Designing a minibinder against glycine cleavage system H protein

The target is the H protein, the lipoyl-bearing carrier of the glycine cleavage system. Its binding site combines exposed hydrophobic side chains with several acidic ones, spread over strands, loops and a short helical stretch.

Target sequence: MQEETLRYSEDHEWVNVENDIATIGVSQYAIDELGEIVFVELPQKDMKVTQKSEFGTIESVKTVSSIYTPVSGTIIDTNTALADQPDLVNSDPYNQGWIIKIQVENKEELDDLMTHEEYLLFLKTLVH

Starting binder, 64 residues in three helices: RYRGLSPREVLYLLRRNRRIRRRFQIYLRRWRRRQGGLREFEAEQDFFNVFDEFIEEFEEEEAQ

Computed backbone of the complex, before any changes:
Amino acid sequence: MQEETLRYSEDHEWVNVENDIATIGVSQYAIDELGEIVFVELPQKDMKVTQKSEFGTIESVKTVSSIYTPVSGTIIDTNTALADQPDLVNSDPYNQGWIIKIQVENKEELDDLMTHEEYLLFLKTLVH
Amino acid sequence: RYRGLSPREVLYLLRRNRRIRRRFQIYLRRWRRRQGGLREFEAEQDFFNVFDEFIEEFEEEEAQ
């Protein structure tokens, strides 16, 4: 997936939507802040989630951080490879490092998310 | 057997050994609770210091 085409949350999750299915992961900025990922806690398939609710965690050598869904819907897939290879989040955050797929319930929620250009500007407000 | 590993070797072990990875995850979660729910280490070496404590206990249990 190309970073320029994704939508982003303030919690540094990225979203790609195709055919009402959202693929969700965490941005390179989040990975740079977290460091080397050692554990990913995945949710159960078929779980219903609401925009901005927590669905899992990422634990690095530095910290443990919650992952929040940028869109409401039903989790239809989880990247089970991350249970054994959590470092895919580090090495390939926008492709093999995807975390969940959601059947989107409300496409209007995408308007709450940032474009890549907006996200880059948002990141500049965080640097201190 | 797993004592004295470098940080790189520890991470490799955690990726390749499901039993050690699962046991350490449980240990680290308990360790964080004892620290008052600590979510962030001050330094990455602290993570590896916790692993060293864990692996010493793990190997003692395996030797019994």

Below, target residues are always labelled as such, and all others belong to the binder. At the start, helix 1 lies near target E36 and D87, and helix 2 crosses target F39 and E59. The following loop runs along target K62 to V64, and helix 3 covers target V38 and V61. Every structure here, and every gain, loss or tie, is a computational estimate rather than a measurement.

1. Q25->I replaces a helix 2 glutamine that packs against target F39. Per the model, binding falls far below that of the starting design. No reliable bound structure emerges. Isoleucine seems a reasonable partner for an aromatic ring, so the contacts do not explain the loss.

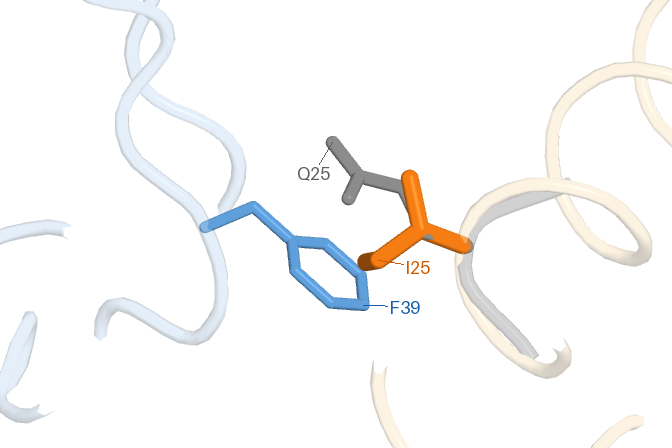
Q25->I near target F39, overlaid on the earlier pose, with the old side chain gray, the new one orange and target residues blue. These views use one predicted model apiece and draw its polar contacts as dashes; the text counts only contacts that most of the models share.

2. R21->Q, R22->E and Q25->I all fall in helix 2. R21 touches target F39, hydrogen-bonds to the backbone of target A83 and pairs with target D84. R22 has no lasting contact, and Q25 meets target F39. In silico, the combination should raise affinity greatly, and it becomes the best design so far. Q21 hydrogen-bonds to the backbone of target V38 and packs on target F39, while I25 lies against target F39 and E59. In helix 1, L11 reaches target V61, L14 meets target V38, and R15 gives up its salt bridge to target D87 while gaining a hydrogen bond to the backbone of target I37. Since I25 fares badly alone, the gain needs one or both accompanying changes, perhaps because they let the helices settle differently.

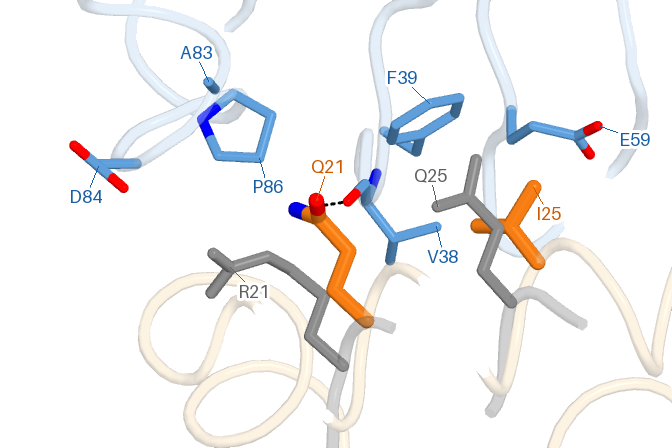
R21->Q and Q25->I with target V38, F39, E59, A83, D84 and P86.

3. L38->V shortens a loop residue that has no persistent target contact. For binding, the change is predicted to be beneficial, and it is carried forward. The valine makes no steady contact either, and R16 loses a salt bridge to target D87. The contacts leave the gain unexplained, though an effect on loop shape is possible.

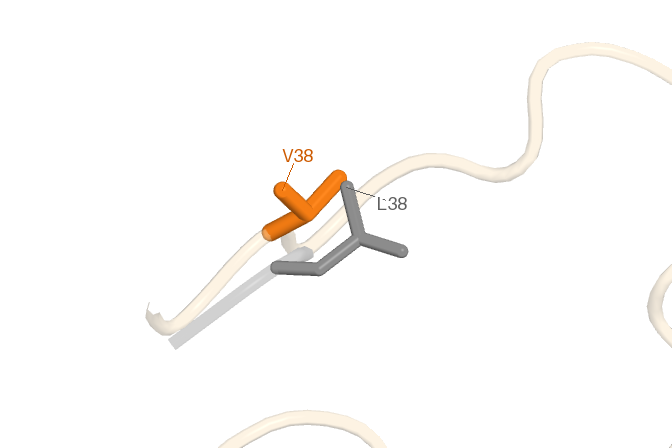
L38->V, with no target residue near enough to draw.

4. L28->F enlarges a helix 2 residue that only grazes target E59. Our calculations indicate that it strongly disfavors complex formation. The binder has no dependable placement, possibly because a rigid ring does not fit where leucine does.

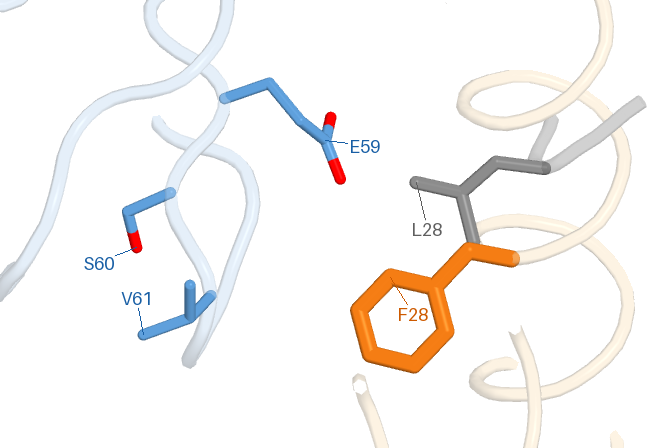
L28->F with target E59, S60 and V61.

5. L11->Y, R18->E and E44->Y alter one residue in each helix. L11 rests on target E36, R18 touches target A83 and pairs with target D84, and E44 lies against target V61 and K62. When these changes enter the best design so far, predicted binding declines sharply. No clear pose remains. Placing an acid beside target D84 is a plausible cause, but either tyrosine could contribute.

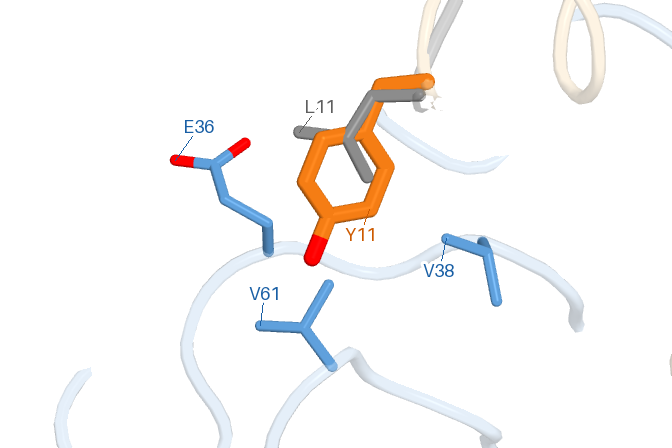
L11->Y, overlaid on the earlier pose, with target E36, V38 and V61.

6. F48->M replaces a helix 3 ring that lightly brushes target V61. In the model, the binder bearing it greatly underperforms the best design so far. Its position on the target becomes uncertain. So light a contact hardly accounts for this, and the ring may also support the binder's own packing.

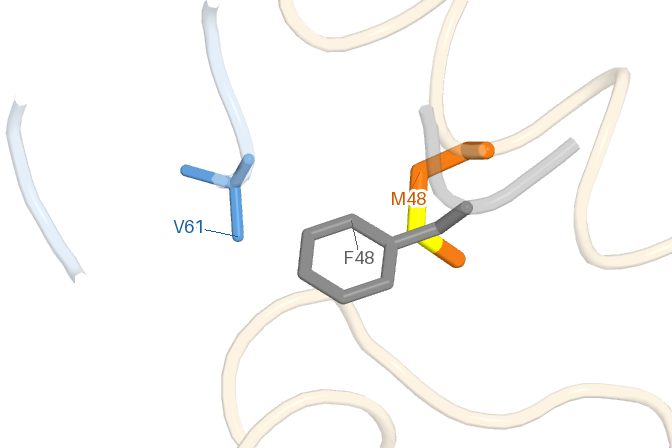
F48->M beside target V61.

7. L11->H, R15->P and R32->K come together. L11 touches target E36. R15 pairs with target E36, hydrogen-bonds to target N90 and the backbone of target I37, and packs against target P86 and D87. R32 pairs with target E59 and rests on target V64. Per the model, binding moves steeply downward, and no convincing complex forms. Proline cannot supply arginine's polar contacts and tends to disrupt helices, making it a likely, though unproven, cause.

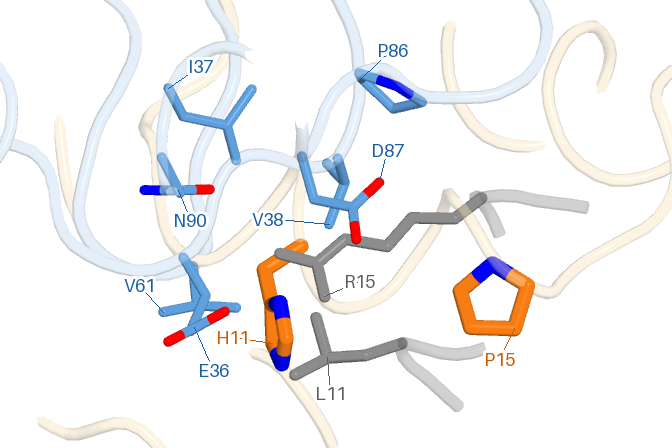
R15->P and L11->H, overlaid on the earlier pose, with target E36, I37, V61, D87 and N90.

8. L14->T, R15->E and E40->K affect the leucine on target V38, the arginine between target E36 and D87, and a loop residue against target T63. In silico, they should lower affinity substantially. The model finds no settled pose. Glutamate at 15 would face acidic neighbors, and threonine offers less hydrophobic surface than leucine, but their effects cannot be separated.

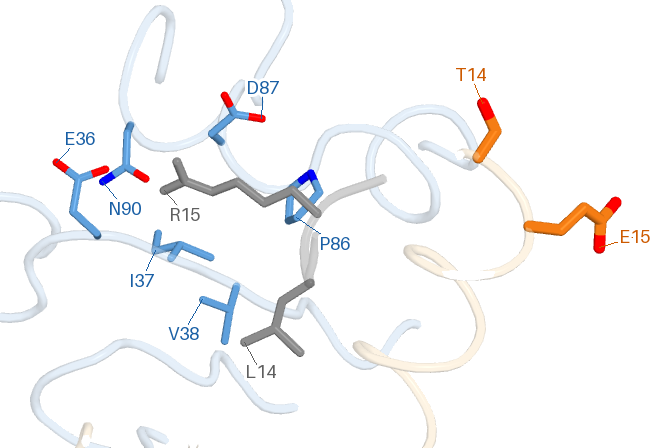
R15->E and L14->T, overlaid on the earlier pose, with target E36, V38, D87 and N90.

9. R15->L, Q21->R and A43->S replace the arginine paired with target E36, the glutamine bonded to the backbone of target V38, and a loop alanine without steady contact. For predicted binding, the set is highly detrimental. L15 still packs against target P86 and D87 but makes no polar bonds. R21 turns to target P86 and the backbone of target A83, S43 stays unengaged, and L14 leaves target V38. Losing the backbone hydrogen bonds at target I37 and V38 probably matters.

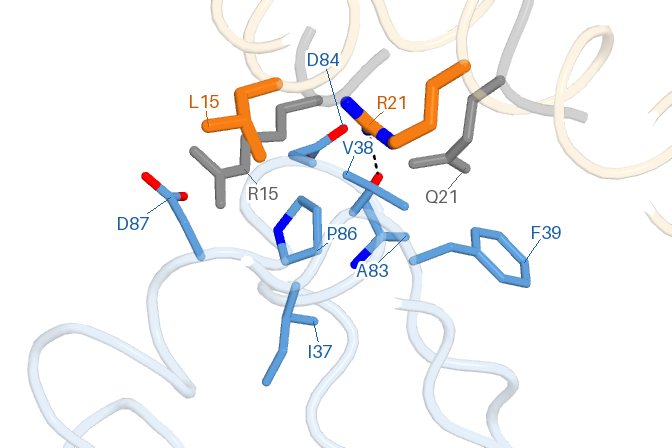
R15->L and Q21->R with target I37, V38, F39, A83, P86 and D87.

10. R29->I, R39->L and E40->P change helix 2 and the loop. R29 pairs with target E41 and E59 and hydrogen-bonds to target T57. R39 hydrogen-bonds along target T63 and V64, partly backbone to backbone, and E40 touches target T63. The calculations indicate that this set strongly disfavors the complex, leaving no trustworthy pose. Isoleucine cannot form salt bridges, and proline may distort the loop.

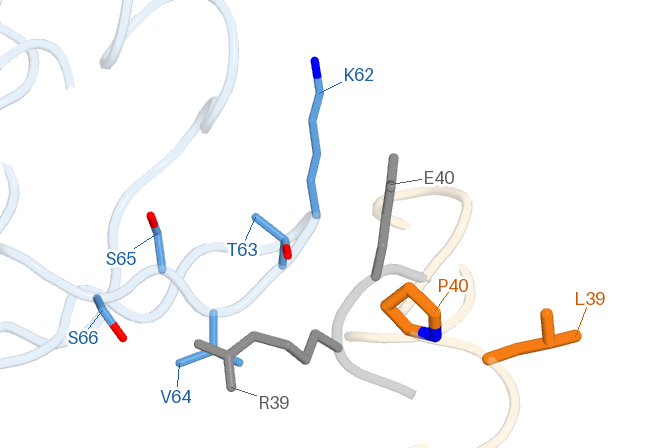
R39->L and E40->P, overlaid on the earlier pose, with target K62 through S66.

11. E60->A removes a helix 3 charge that has no lasting target contact. When it is introduced, predicted binding holds about steady, and the best design so far stays unchanged. A60 also makes no contact. R16 regains its salt bridge to target D87, evidently without much benefit.

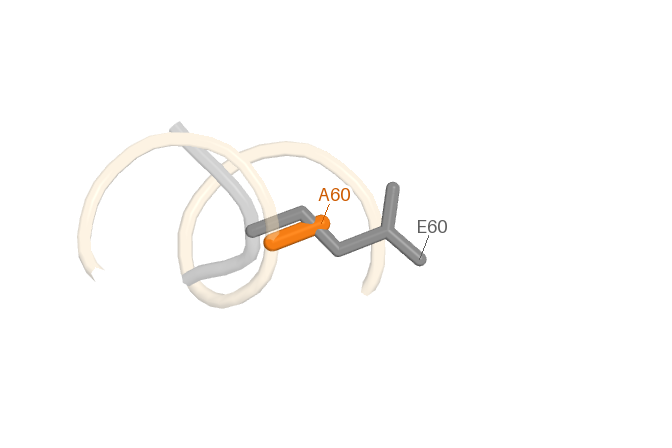
E60->A, with no target residue within drawing range.

12. L14->Y, F41->L and F47->H involve the leucine on target V38, a loop residue whose backbone bonds to that of target K62, and the ring covering target V38 and V61. The binder bearing them is predicted to do far worse than the best design so far. It has no well-defined pose. Histidine is more polar and tyrosine bulkier than the residues they replace, so either could spoil packing on the target's valines.

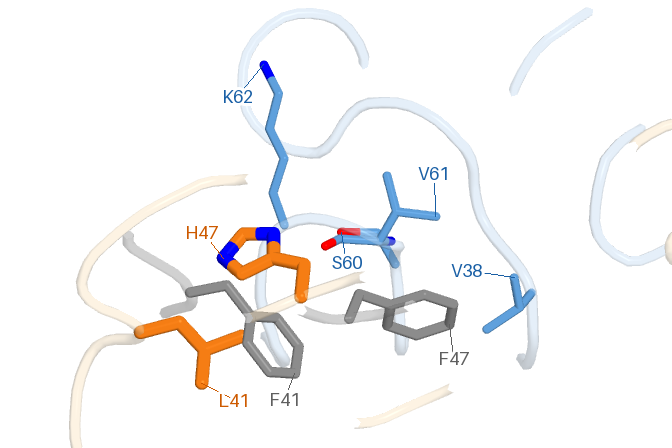
F47->H and F41->L, overlaid on the earlier pose, with target V38, S60, V61 and K62.

13. L11->Y, L14->M and E40->D replace residues touching target E36, V38 and T63, respectively. Per the model, binding drops a long way, with no reliable placement. Both variants containing Y11 fare poorly, which hints at limited room there, although neither tests it alone.

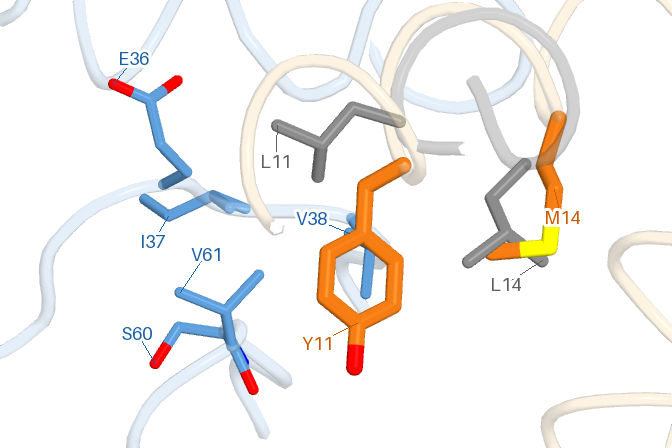
L11->Y and L14->M, overlaid on the earlier pose, with target E36, V38 and V61.

14. R39->G, E40->V and F47->Y alter the loop along target T63 and V64 and the ring on target V38 and V61. In silico, they should weaken binding greatly. The bound arrangement is unresolved. Glycine removes the side-chain contacts and may loosen the loop, while tyrosine brings a hydroxyl to a nonpolar patch.

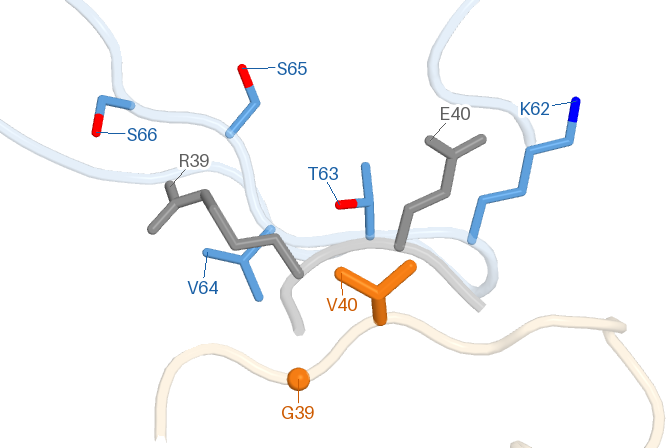
R39->G and E40->V with target K62 through S66.

15. E40->K, V50->I and E60->A change the loop residue on target T63 and two helix 3 residues without steady contacts. For binding, the combination is computed to be beneficial, and it becomes the best design so far. K40 still touches target T63, while I50 and A60 make no lasting contact. F41 now packs against target V61, and R16 pairs with target D87. E60->A alone restores that pair without a gain, so K40 or I50 is probably involved. Added positive charge may suit this acidic target, or isoleucine may improve the binder's packing.

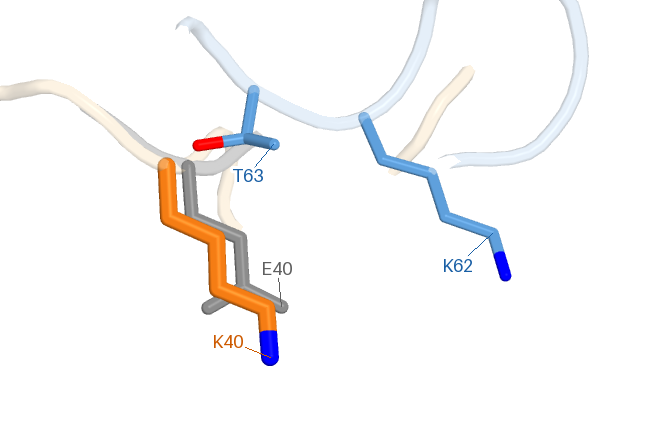
E40->K beside target K62 and T63.

16. R15->L, Q21->R and K40->E replace the residues bonded to the backbone of target I37 and V38, plus the lysine on target T63. Our calculations indicate that they strongly disfavor complex formation. L15 now touches target V38, R21 returns to its starting partners, target F39, A83 and D84, and E40 stays on target T63. R8 and Y12 take over at target E36, while L11, L14 and R16 lose their contacts. Helix 1 appears to shift, and its new contacts do not seem to compensate.

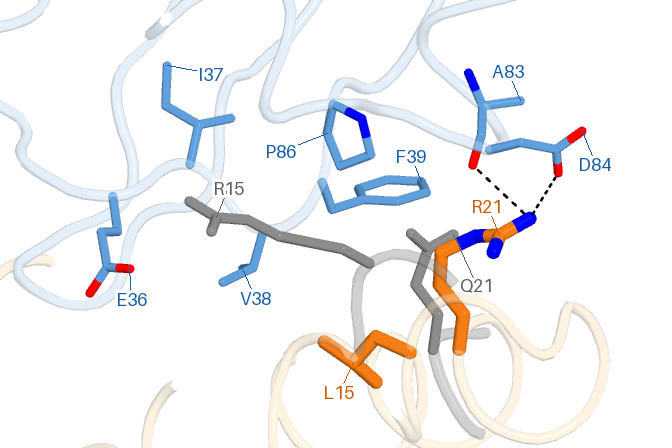
R15->L and Q21->R with target E36, V38, F39, A83 and D84.

17. L14->Y, R15->K and R39->K affect the leucine on target V38, the arginine bonded to target E36, I37 and N90, and the loop arginine bonded to target T63, V64 and S66. When they are introduced, modelled binding declines steeply, and no credible pose is found. Lysine keeps the charge but lacks arginine's broad hydrogen-bonding group. That may matter, although the tyrosine could be responsible instead.

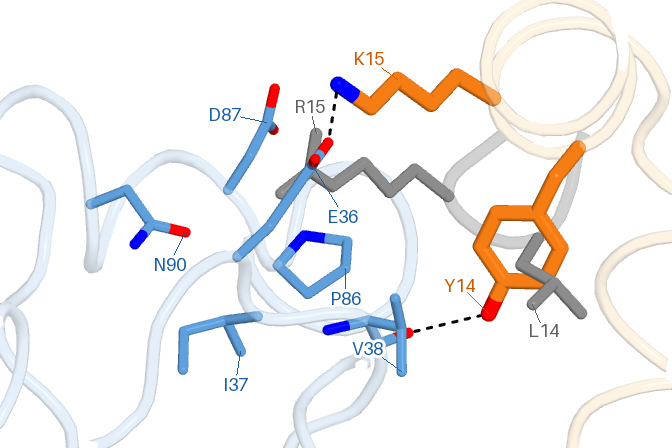
R15->K and L14->Y with target E36, I37, V38, D87 and N90.

18. R18->D reverses the charge of a helix 2 residue that touches target A83 and pairs with target D84. The binder bearing it is predicted to fall far short of the best design so far. D18 sits close to the like-charged target D84, L14 loses target V38, and R15 loses its bond to target N90. This single change suggests that swapping attraction for repulsion also unsettles the neighboring helix.

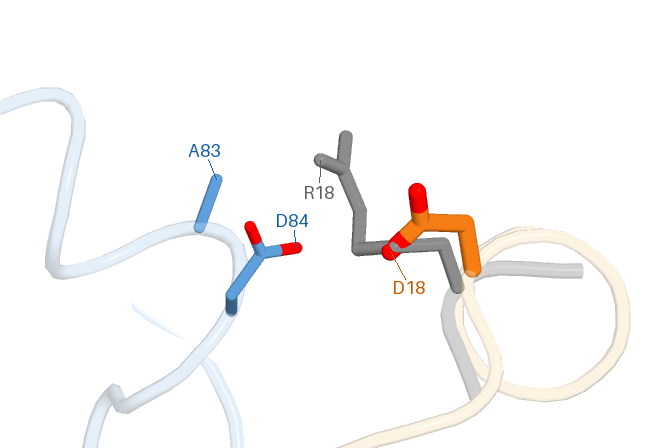
R18->D with target A83 and D84.

19. R16->Y, R18->L and Q21->I replace the partners of target D87, target D84 and the backbone of target V38. Per the model, binding moves sharply downward, with no dependable pose. None of the new side chains can make the bond it inherits in the same way, which probably outweighs any added hydrophobic surface.

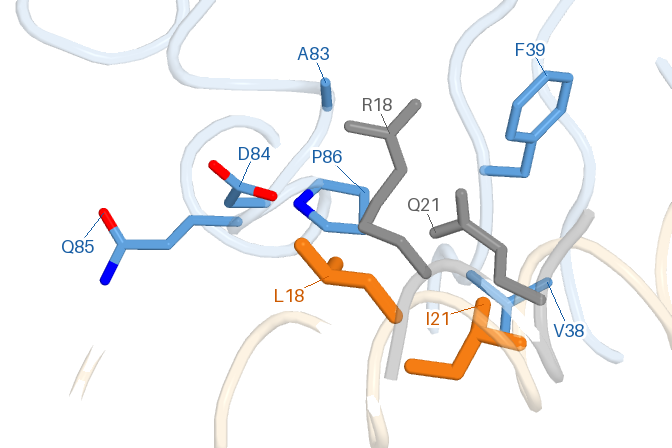
Q21->I and R18->L, overlaid on the earlier pose, with target V38, F39, A83 and D84.

The best design overall is variant 15, carrying R21->Q, R22->E, Q25->I, L38->V, E40->K, V50->I and E60->A. It is predicted to bind far better than the start, with a confidently modelled interface.

Final sequence: RYRGLSPREVLYLLRRNRRIQERFIIYLRRWRRRQGGVRKFEAEQDFFNIFDEFIEEFEAEEAQ

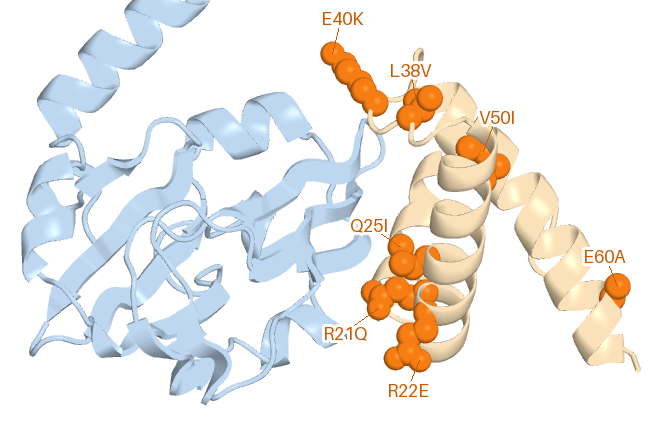
The final complex, with the target pale blue, the binder pale orange and side chains that differ from the start as orange spheres.

The predictions favor a binder that covers the target's hydrophobic patch and meets the surrounding acids with arginine. L14, F47, F48 and F41 pack against target V38 or V61, with L11 nearby on target E36. Q21 supplies a neutral hydrogen-bond donor to the backbone of target V38 and shares target F39 with I25, which is favored only alongside the changes at 21 and 22. R15, R18, R29 and R32 pair with target E36, D84, E41 and E59, respectively, while R16's pairing with target D87 seems less important. The loop from R39 to F41 holds target K62 to S66, largely through backbone hydrogen bonds.

The clearest predicted liabilities are aspartate at 18, phenylalanine at 28 and methionine at 48, each tested alone. Evidence from combined changes also argues, less firmly, against replacing R15 or R39, restoring arginine at 21, or putting larger or more polar side chains at 11, 14 and 47.